The target is a helix-turn-helix transcriptional regulator from Deinococcus, possibly a single domain of the full protein. Its binding site is a largely helical surface rich in arginine and lysine, and the binder is an antibody Fv.

Target sequence: MSVKRRSSALSIQEVQYLERLGAHIRALRQAHELGLDELADRAGLHRTHLWKIEKGQLNAGAISYVRLASQLGVAPGELFPAFPLPPDQAQREPS

Starting design: VH: EVQLVESGGGLVQPGGSLRLSCAASGYTFTDYPMNWVRQAPGKGLEWMGWIDTVDGDTIYADSVKGRFTFSLDTSKSTAYLQMNSLRAEDTAVYYCARDDFDGGLDYWGQGTLVTVSS VL: DIQMTQSPSSLSASVGDRVTITCKASQNILKYLAWYQQKPGKAPKALIYSSSNLHSGVPYRFSGSGSGTDFTLTISSLQPEDFATYYCQQEFNARLTFGQGTKVEIK

Computed backbone of the complex, before any changes:
Amino acid sequence: MSVKRRSSALSIQEVQYLERLGAHIRALRQAHELGLDELADRAGLHRTHLWKIEKGQLNAGAISYVRLASQLGVAPGELFPAFPLPPDQAQREPS
Amino acid sequence: EVQLVESGGGLVQPGGSLRLSCAASGYTFTDYPMNWVRQAPGKGLEWMGWIDTVDGDTIYADSVKGRFTFSLDTSKSTAYLQMNSLRAEDTAVYYCARDDFDGGLDYWGQGTLVTVSS
Amino acid sequence: DIQMTQSPSSLSASVGDRVTITCKASQNILKYLAWYQQKPGKAPKALIYSSSNLHSGVPYRFSGSGSGTDFTLTISSLQPEDFATYYCQQEFNARLTFGQGTKVEIK
Repeated sequence: MSVKRRSSALSIQEVQYLERLGAHIRALRQAHELGLDELADRAGLHRTHLWKIEKGQLNAGAISYVRLASQLGVAPGELFPAFPLPPDQAQREPS
Repeated sequence: EVQLVESGGGLVQPGGSLRLSCAASGYTFTDYPMNWVRQAPGKGLEWMGWIDTVDGDTIYADSVKGRFTFSLDTSKSTAYLQMNSLRAEDTAVYYCARDDFDGGLDYWGQGTLVTVSS
Repeated sequence: DIQMTQSPSSLSASVGDRVTITCKASQNILKYLAWYQQKPGKAPKALIYSSSNLHSGVPYRFSGSGSGTDFTLTISSLQPEDFATYYCQQEFNARLTFGQGTKVEIK
């Protein structure tokens, strides 16, 4: 439970935001050809916590995202999509 | 070899209860979350939810929330589905399916039939 | 929840035909879409993950493509063992959803 936070008060917009943030992290991990276990170990996370982050199911602490950014070779700000999300949710992430 | 075997299905009256088991073998049970998926006769697949096999955290689909409970016995590498207040529309084949993260639901059991009728 | 719509609901085809099945998501799911094959009386079998990656042991006549909202499963030369129902499923978020299925029958 170390990275799981109180998320029960989140709005629909905030839930959708966490889903896009997680999807971006997953896309970067896959682009680096890293397995889930590999990135989790490097970032000091349990593999199922990283999986929940990637699925937008866990509102992790800021340090968790900083560690993920470091291991993925990006500045922390490059992880975060625009808030609020654009209407179609994908215009800012070219495949 | 990875195997998932569901059991515990059968005929039950409306309002009754039933517990299904999903016995896993051939891999480390706690490395992968477990999903439950059901299929009514002649219909498509319906995701029911998942359980994290490490900490027991769960998500339920809205259609089953409050009536169904997932649980684990990790010493037996087994997931359980407790079904309460059963209705005719719960009649389905019930599958468990392993979540391989990037690879989706990579292994499925053969399913167990639950029939709810009076 | 993210809704997945498959087209067509059913089709008839002959051995050797090229078959194309489409799946449309109600929102952008990037490439996080899987395909499953199910034969009557059997459990589903994983075919494709992340839109285009074949699972181990899946014949190369199966291929997947697409990103965003529109996805395609193609069988380049239909074989007798390919007559089955095919399901797409988004794996973008934690609340998984399936398409309604496409039944492929022998003509």

The prefixes H: and L: mark the binder's heavy and light chains, and unprefixed residues belong to the target. Numbering is sequential along each chain. Initially, the light chain meets the helix running through Glu19 and Gln30, while the heavy chain lies mainly against Arg47, Trp51 and Lys52. All structures and binding outcomes here are computed predictions, not measurements.

## Mutant 1

Should the binder carry L:Tyr32Phe, its affinity is predicted to rise. In CDR-L1, the tyrosine rests against Arg26 and hydrogen-bonds to Gln30 and the Ala27 backbone. Phenylalanine gives up those bonds but packs against Ala23, Arg26 and Ala27, suggesting that this alanine-lined patch prefers a nonpolar ring. The mutant becomes the current lead.

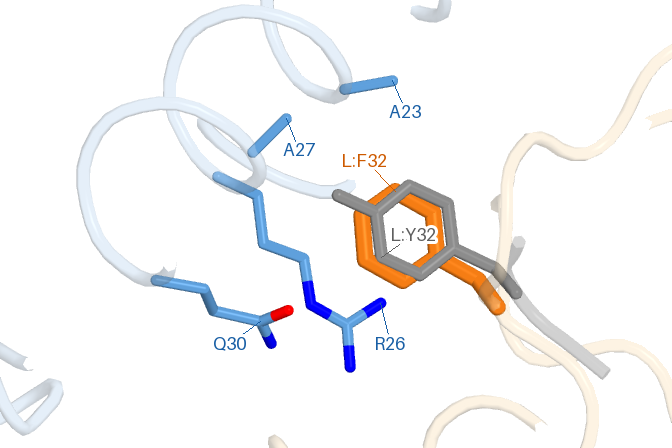
L:Tyr32Phe, with the old side chain gray, the new one orange, and target residues Ala23, Arg26, Ala27 and Gln30 blue. Here and below, any dashes link polar atoms that lie close in one sampled model; the description keeps to bonds found in a majority of the models.

## Mutant 2

The predicted effect of H:Tyr32Lys with L:Phe92Tyr is stronger binding. In CDR-L3, L:Tyr92 keeps the phenylalanine's packing against Glu19, Arg20 and Ala23 and adds a hydrogen bond to Arg20. H:Tyr32 only grazes Arg47, and the lysine has no lasting contact. The new bond may help, but neither edit is tested alone. Both are carried forward.

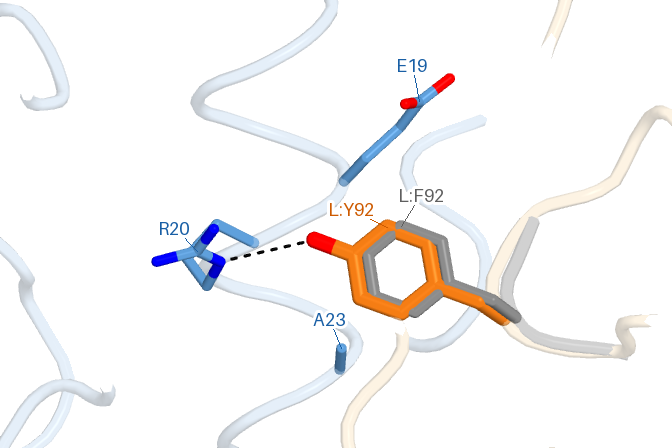
L:Phe92Tyr beside Glu19, Arg20 and Ala23.

## Mutant 3

With H:Asp57Gln and H:Asp102Tyr, the binder is expected to rank far below the current lead. In CDR-H3, H:Asp102 forms salt bridges with Arg26 and Arg29 and a hydrogen bond to Gln30, whereas tyrosine merely leans on Arg26. In CDR-H2, H:Gln57 replaces a salt bridge to Lys52 with a hydrogen bond. Lost charge pairing probably explains the drop.

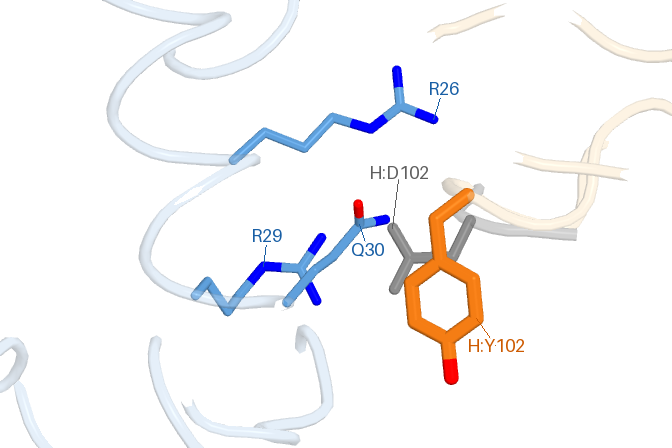
H:Asp102Tyr beside Arg26, Arg29 and Gln30.

## Mutant 4

The variant with L:Asn93Trp and L:Arg95Asn is expected to bind less tightly than the current lead. Tryptophan still touches Glu19 but loses the asparagine's hydrogen bond to it, and neither residue at L:95 has a stable target contact. The binder also shifts on the target, so the cost cannot be assigned to that bond alone.

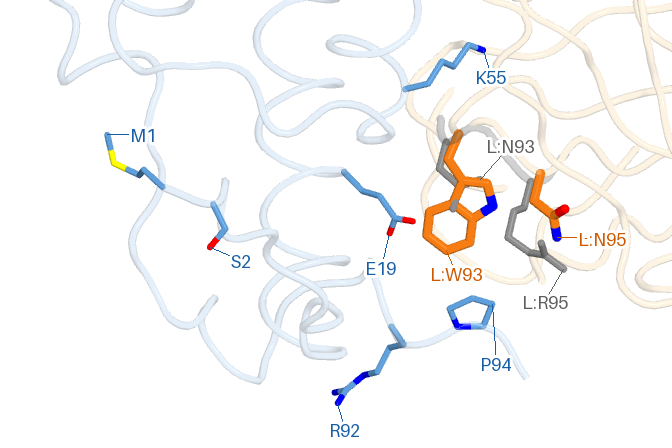
L:Asn93Trp and L:Arg95Asn, with target residues including Glu19 and Lys55.

## Mutant 5

Should the binder carry L:Phe32Tyr, L:Tyr92Phe and L:Ala94Ser, its predicted affinity falls. The reversions remove the packing of L:32 against Ala23 and Ala27 and the hydrogen bond from L:92 to Arg20. L:Ser94 adds a hydrogen bond to Gln57, which apparently does not compensate. The result agrees with the earlier preference for L:Phe32.

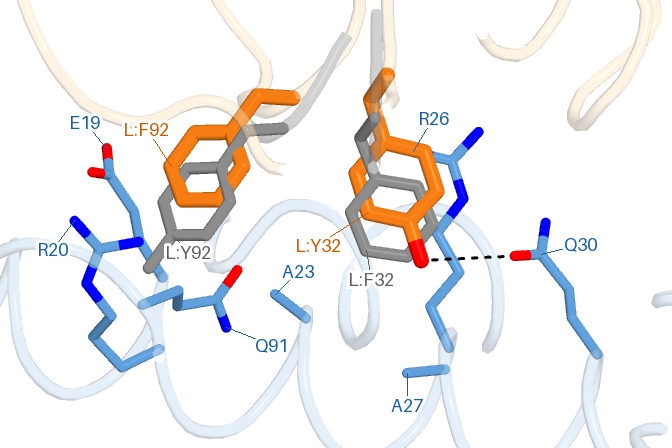
L:Tyr92Phe and L:Phe32Tyr near Glu19, Arg20, Ala23, Arg26, Ala27 and Gln30.

## Mutant 6

The expected effect of H:Asp55Glu with H:Phe101Val is that binding gets neither stronger nor weaker. The longer glutamate loses the salt bridge to Lys52. Valine no longer reaches Arg47 but stays against Leu36 and Trp51, so this hydrophobic patch seems not to require a ring. The current lead stands.

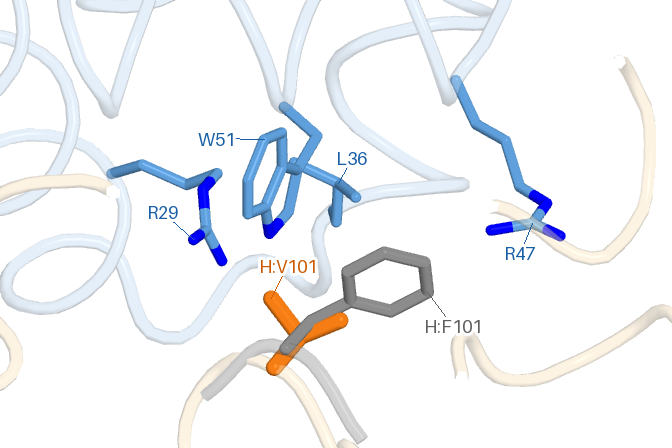
H:Phe101Val among Arg29, Leu36, Arg47 and Trp51.

## Mutant 7

With H:Phe101Asn and L:Leu30Phe, the binder is predicted to rank alongside the current lead. Asparagine keeps contact with Leu36 and Trp51, loses Arg47 and gains a backbone hydrogen bond to Arg26. L:Phe30 extends the leucine's Ala23 contact to Arg20 and Ala27. Losses elsewhere, including the salt bridge from H:Asp31 to Arg47, may offset these gains. Neither edit is kept.

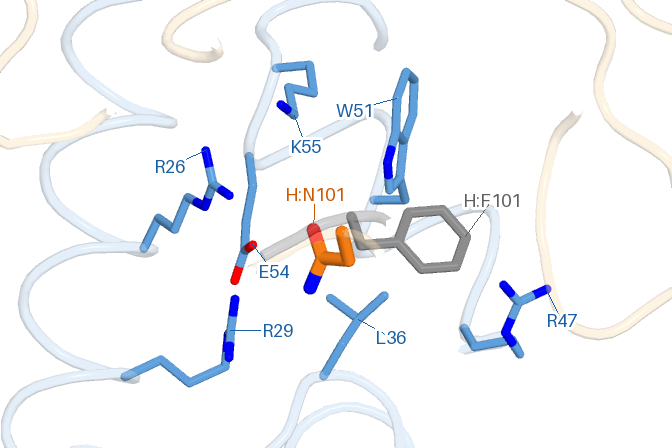
H:Phe101Asn, with target residues including Arg26, Leu36, Arg47 and Trp51.

## Mutant 8

The variant with L:Asn28Arg, L:Leu30Val and L:Lys31Phe is predicted to bind about as well as the current lead. Arginine reaches Gln91 and Glu93, where asparagine makes only glancing contacts, and valine meets Glu93 in place of Ala23. Phenylalanine trades the lysine's hydrogen bond to Gln30 for packing against Ala27. These CDR-L1 exchanges appear to balance, and none is retained.

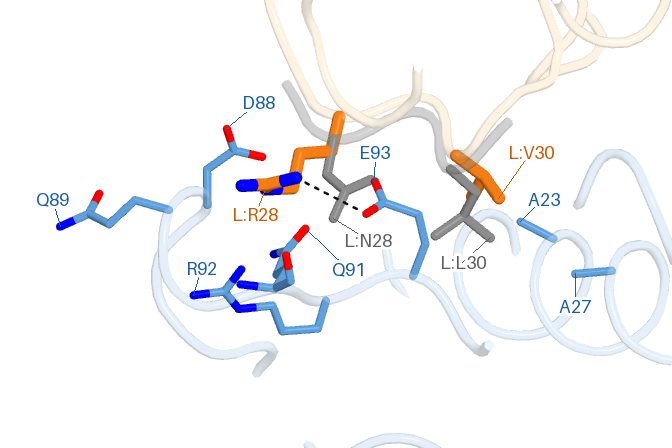
L:Asn28Arg and L:Leu30Val, with target residues including Ala23, Gln91, Arg92 and Glu93.

## Mutant 9

Should the binder carry H:Asp102Gly and L:Ser50Leu, its affinity is expected to fall. Glycine forfeits the salt bridges to Arg26 and Arg29 and the hydrogen bond to Gln30. In CDR-L2, leucine packs against Gln30, which serine only brushes, but this seems a poor substitute for the lost charge.

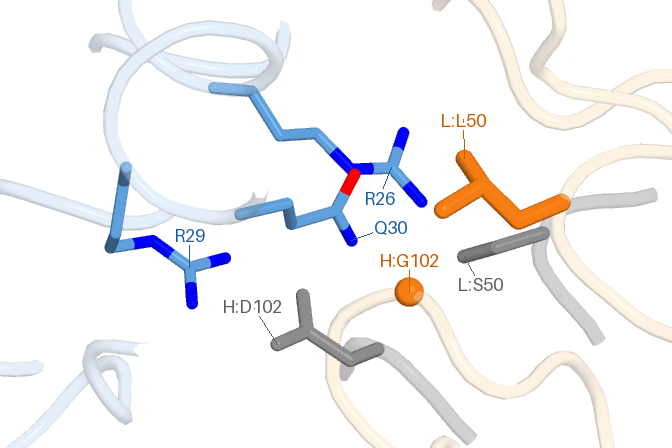
H:Asp102Gly and L:Ser50Leu beside Arg26, Arg29 and Gln30.

## Mutant 10

The modelled effect of H:Asp52Tyr, H:Asp57Leu and H:Ile59Phe is little change in binding. The aspartates' salt bridges to Lys52 disappear, but tyrosine lies against Thr48 and Trp51, leucine against Lys52, and phenylalanine, like isoleucine, against Gln57. Packing can apparently replace some charge pairing here, perhaps because H:Asp55 remains to partner Lys52. The current lead is unchanged.

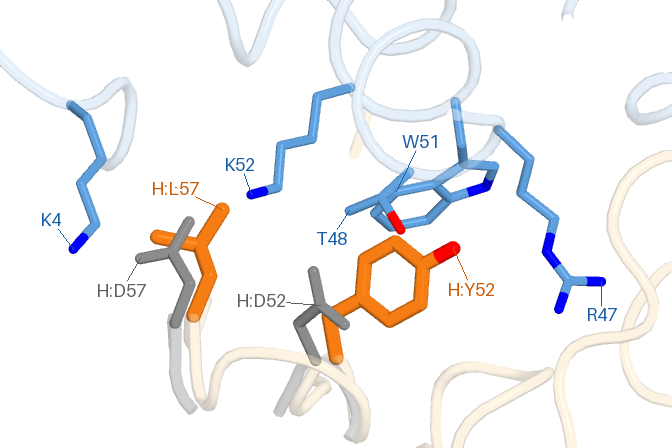
H:Asp52Tyr and H:Asp57Leu near Thr48, Trp51 and Lys52.

## Mutant 11

With H:Asp55Val, H:Asp102Trp and L:Asn28Glu, the binder is expected to rank below the current lead. Tryptophan reaches Leu34 and Gly35 and makes a backbone hydrogen bond to Gln30, but the salt bridges to Arg26 and Arg29 are gone. Valine likewise loses the bridge to Lys52. L:Glu28 gains a backbone bond with Asp88 while bringing like charges together. Any of the edits could contribute.

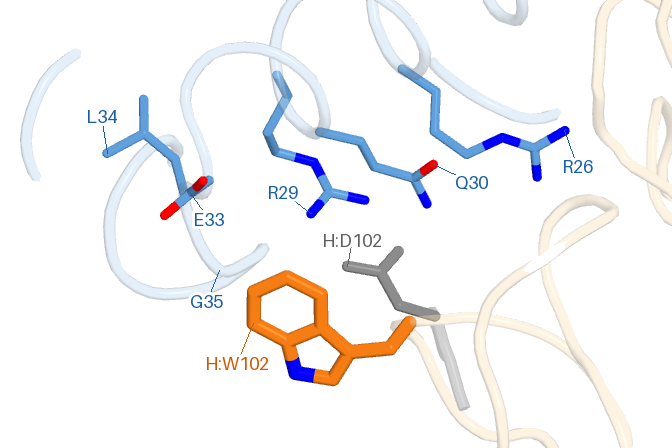
H:Asp102Trp near Arg26, Arg29, Gln30, Leu34 and Gly35.

## Mutant 12

The variant with H:Asp57Gly, L:Tyr92Ile and L:Leu96Phe is predicted to bind less tightly than the current lead. Glycine loses Lys52 with no packing in return. Isoleucine retains only Ala23 of the tyrosine's partners, and neighbouring L:Asn93 loses its hydrogen bond to Glu19. Either residue at L:96 just skims Lys55, so the other edits are the more plausible causes.

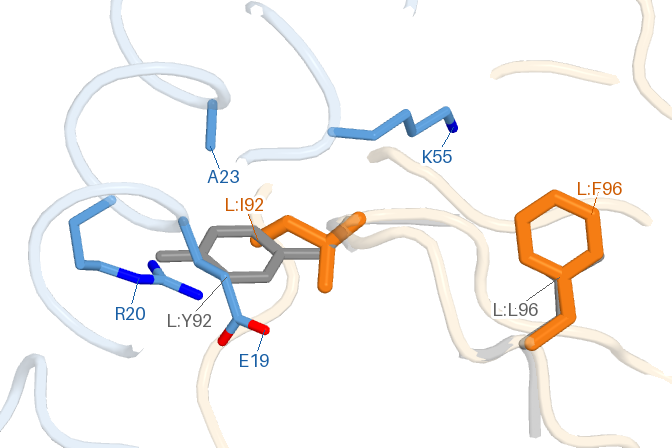
L:Tyr92Ile and L:Leu96Phe with Glu19, Arg20, Ala23 and Lys55.

## Mutant 13

Should the binder carry H:Val54Tyr, H:Thr58Phe and L:Ser50Asp, its predicted affinity rises. L:Asp50 turns a marginal contact into a salt bridge with Arg26 and a hydrogen bond to Gln30. H:Tyr54 keeps the valine's contact with His46 but not Thr48, while H:58 has no lasting target contact before or after. The added acid is an attractive explanation, although it is not isolated. All three edits enter the current lead.

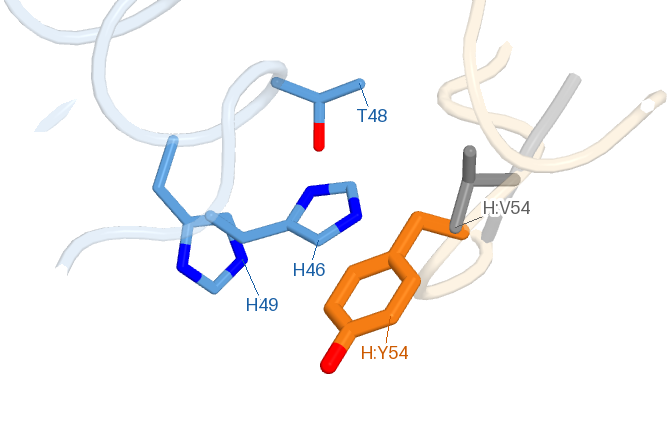
H:Val54Tyr beside His46, Thr48 and His49.

## Mutant 14

The predicted effect of H:Asp102Gly alone is weaker binding. The links to Arg26, Arg29 and Gln30 give way to a faint contact with Arg26. This single edit isolates the value of H:Asp102, for which L:Asp50 evidently cannot stand in.

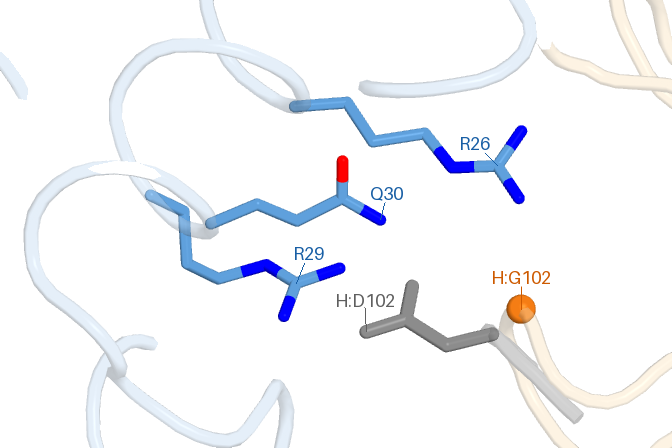
H:Asp102Gly beside Arg26, Arg29 and Gln30.

## Mutant 15

With H:Tyr54Lys and L:Tyr92Trp, the binder is computed to rank below the current lead. Lysine still touches His46, and tryptophan adds Arg20 to the contacts with Glu19 and Ala23, so the direct contacts do not explain the decline. Indirect losses may matter: H:Pro33 leaves Thr48, and H:Asp55 loses a hydrogen bond to His49.

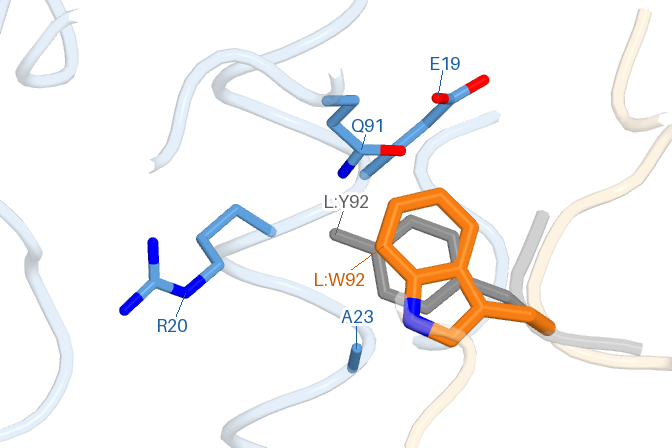
L:Tyr92Trp with Glu19, Arg20, Ala23 and Gln91.

## Mutant 16

The variant with H:Ile59Leu and L:Leu30Ile is expected to bind about as well as the current lead. Contact between H:59 and Gln57 loosens, while L:30 stays against Ala23. Both edits preserve size and hydrophobicity, which probably explains the tolerance. Neither is carried forward.

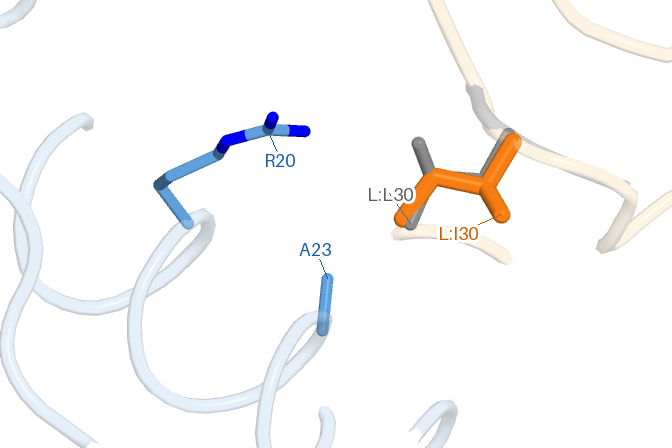
L:Leu30Ile beside Arg20 and Ala23.

## Mutant 17

Should the binder carry H:Asp102Asn, its affinity is predicted to fall. Asparagine hydrogen-bonds to Arg29 but loses the salt bridges and the bond to Gln30. Because it is neutral and nearly the same shape as aspartate, the result points to negative charge as the important property here.

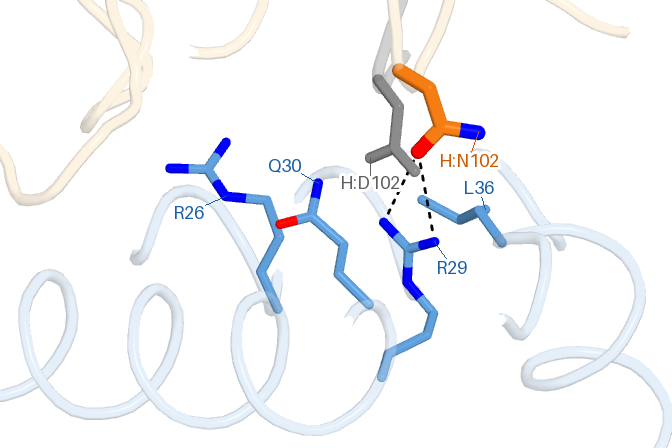
H:Asp102Asn with Arg26, Arg29, Gln30 and Leu36.

## The final design and the target's preferences

Mutant 13 is the best design overall and is predicted to bind far better than the start. It carries H:Tyr32Lys, H:Val54Tyr, H:Thr58Phe, L:Tyr32Phe, L:Ser50Asp and L:Phe92Tyr.

Final design: VH: EVQLVESGGGLVQPGGSLRLSCAASGYTFTDKPMNWVRQAPGKGLEWMGWIDTYDGDFIYADSVKGRFTFSLDTSKSTAYLQMNSLRAEDTAVYYCARDDFDGGLDYWGQGTLVTVSS VL: DIQMTQSPSSLSASVGDRVTITCKASQNILKFLAWYQQKPGKAPKALIYDSSNLHSGVPYRFSGSGSGTDFTLTISSLQPEDFATYYCQQEYNARLTFGQGTKVEIK

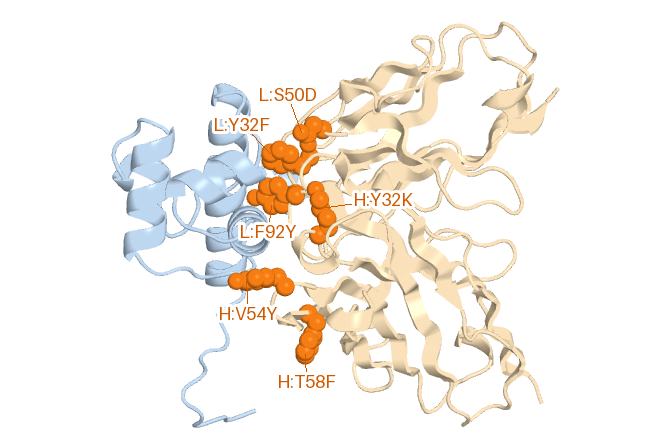
The final complex, with the target pale blue, the binder pale orange and side chains that differ from the start as orange spheres.

The predictions most clearly favor negative charge facing Arg26 and Arg29, supplied by aspartate at H:102 and probably reinforced by aspartate at L:50. Along the same helix, they favor phenylalanine at L:32 against Ala23 and Ala27. Combined edits also support tyrosine at L:92 against Glu19 and Ala23, and asparagine at L:93 as a hydrogen-bond partner for Glu19.

Across the site, H:Pro33, H:Trp50 and H:Phe101 surround Trp51, H:Tyr54 meets His46, and aspartates at H:52, H:55 and H:57 pair with Lys52. This region appears more forgiving, accepting smaller residues at H:101 and some exchange of charge for packing. Positions L:30 and H:59 tolerate several hydrophobic side chains.

Above all, the predictions argue against removing the charge at H:102, whether with a small, polar or aromatic residue. They also disfavor restoring the hydroxyl at L:32 and, less certainly, placing isoleucine or tryptophan at L:92, tryptophan at L:93, lysine at H:54 or glycine at H:57.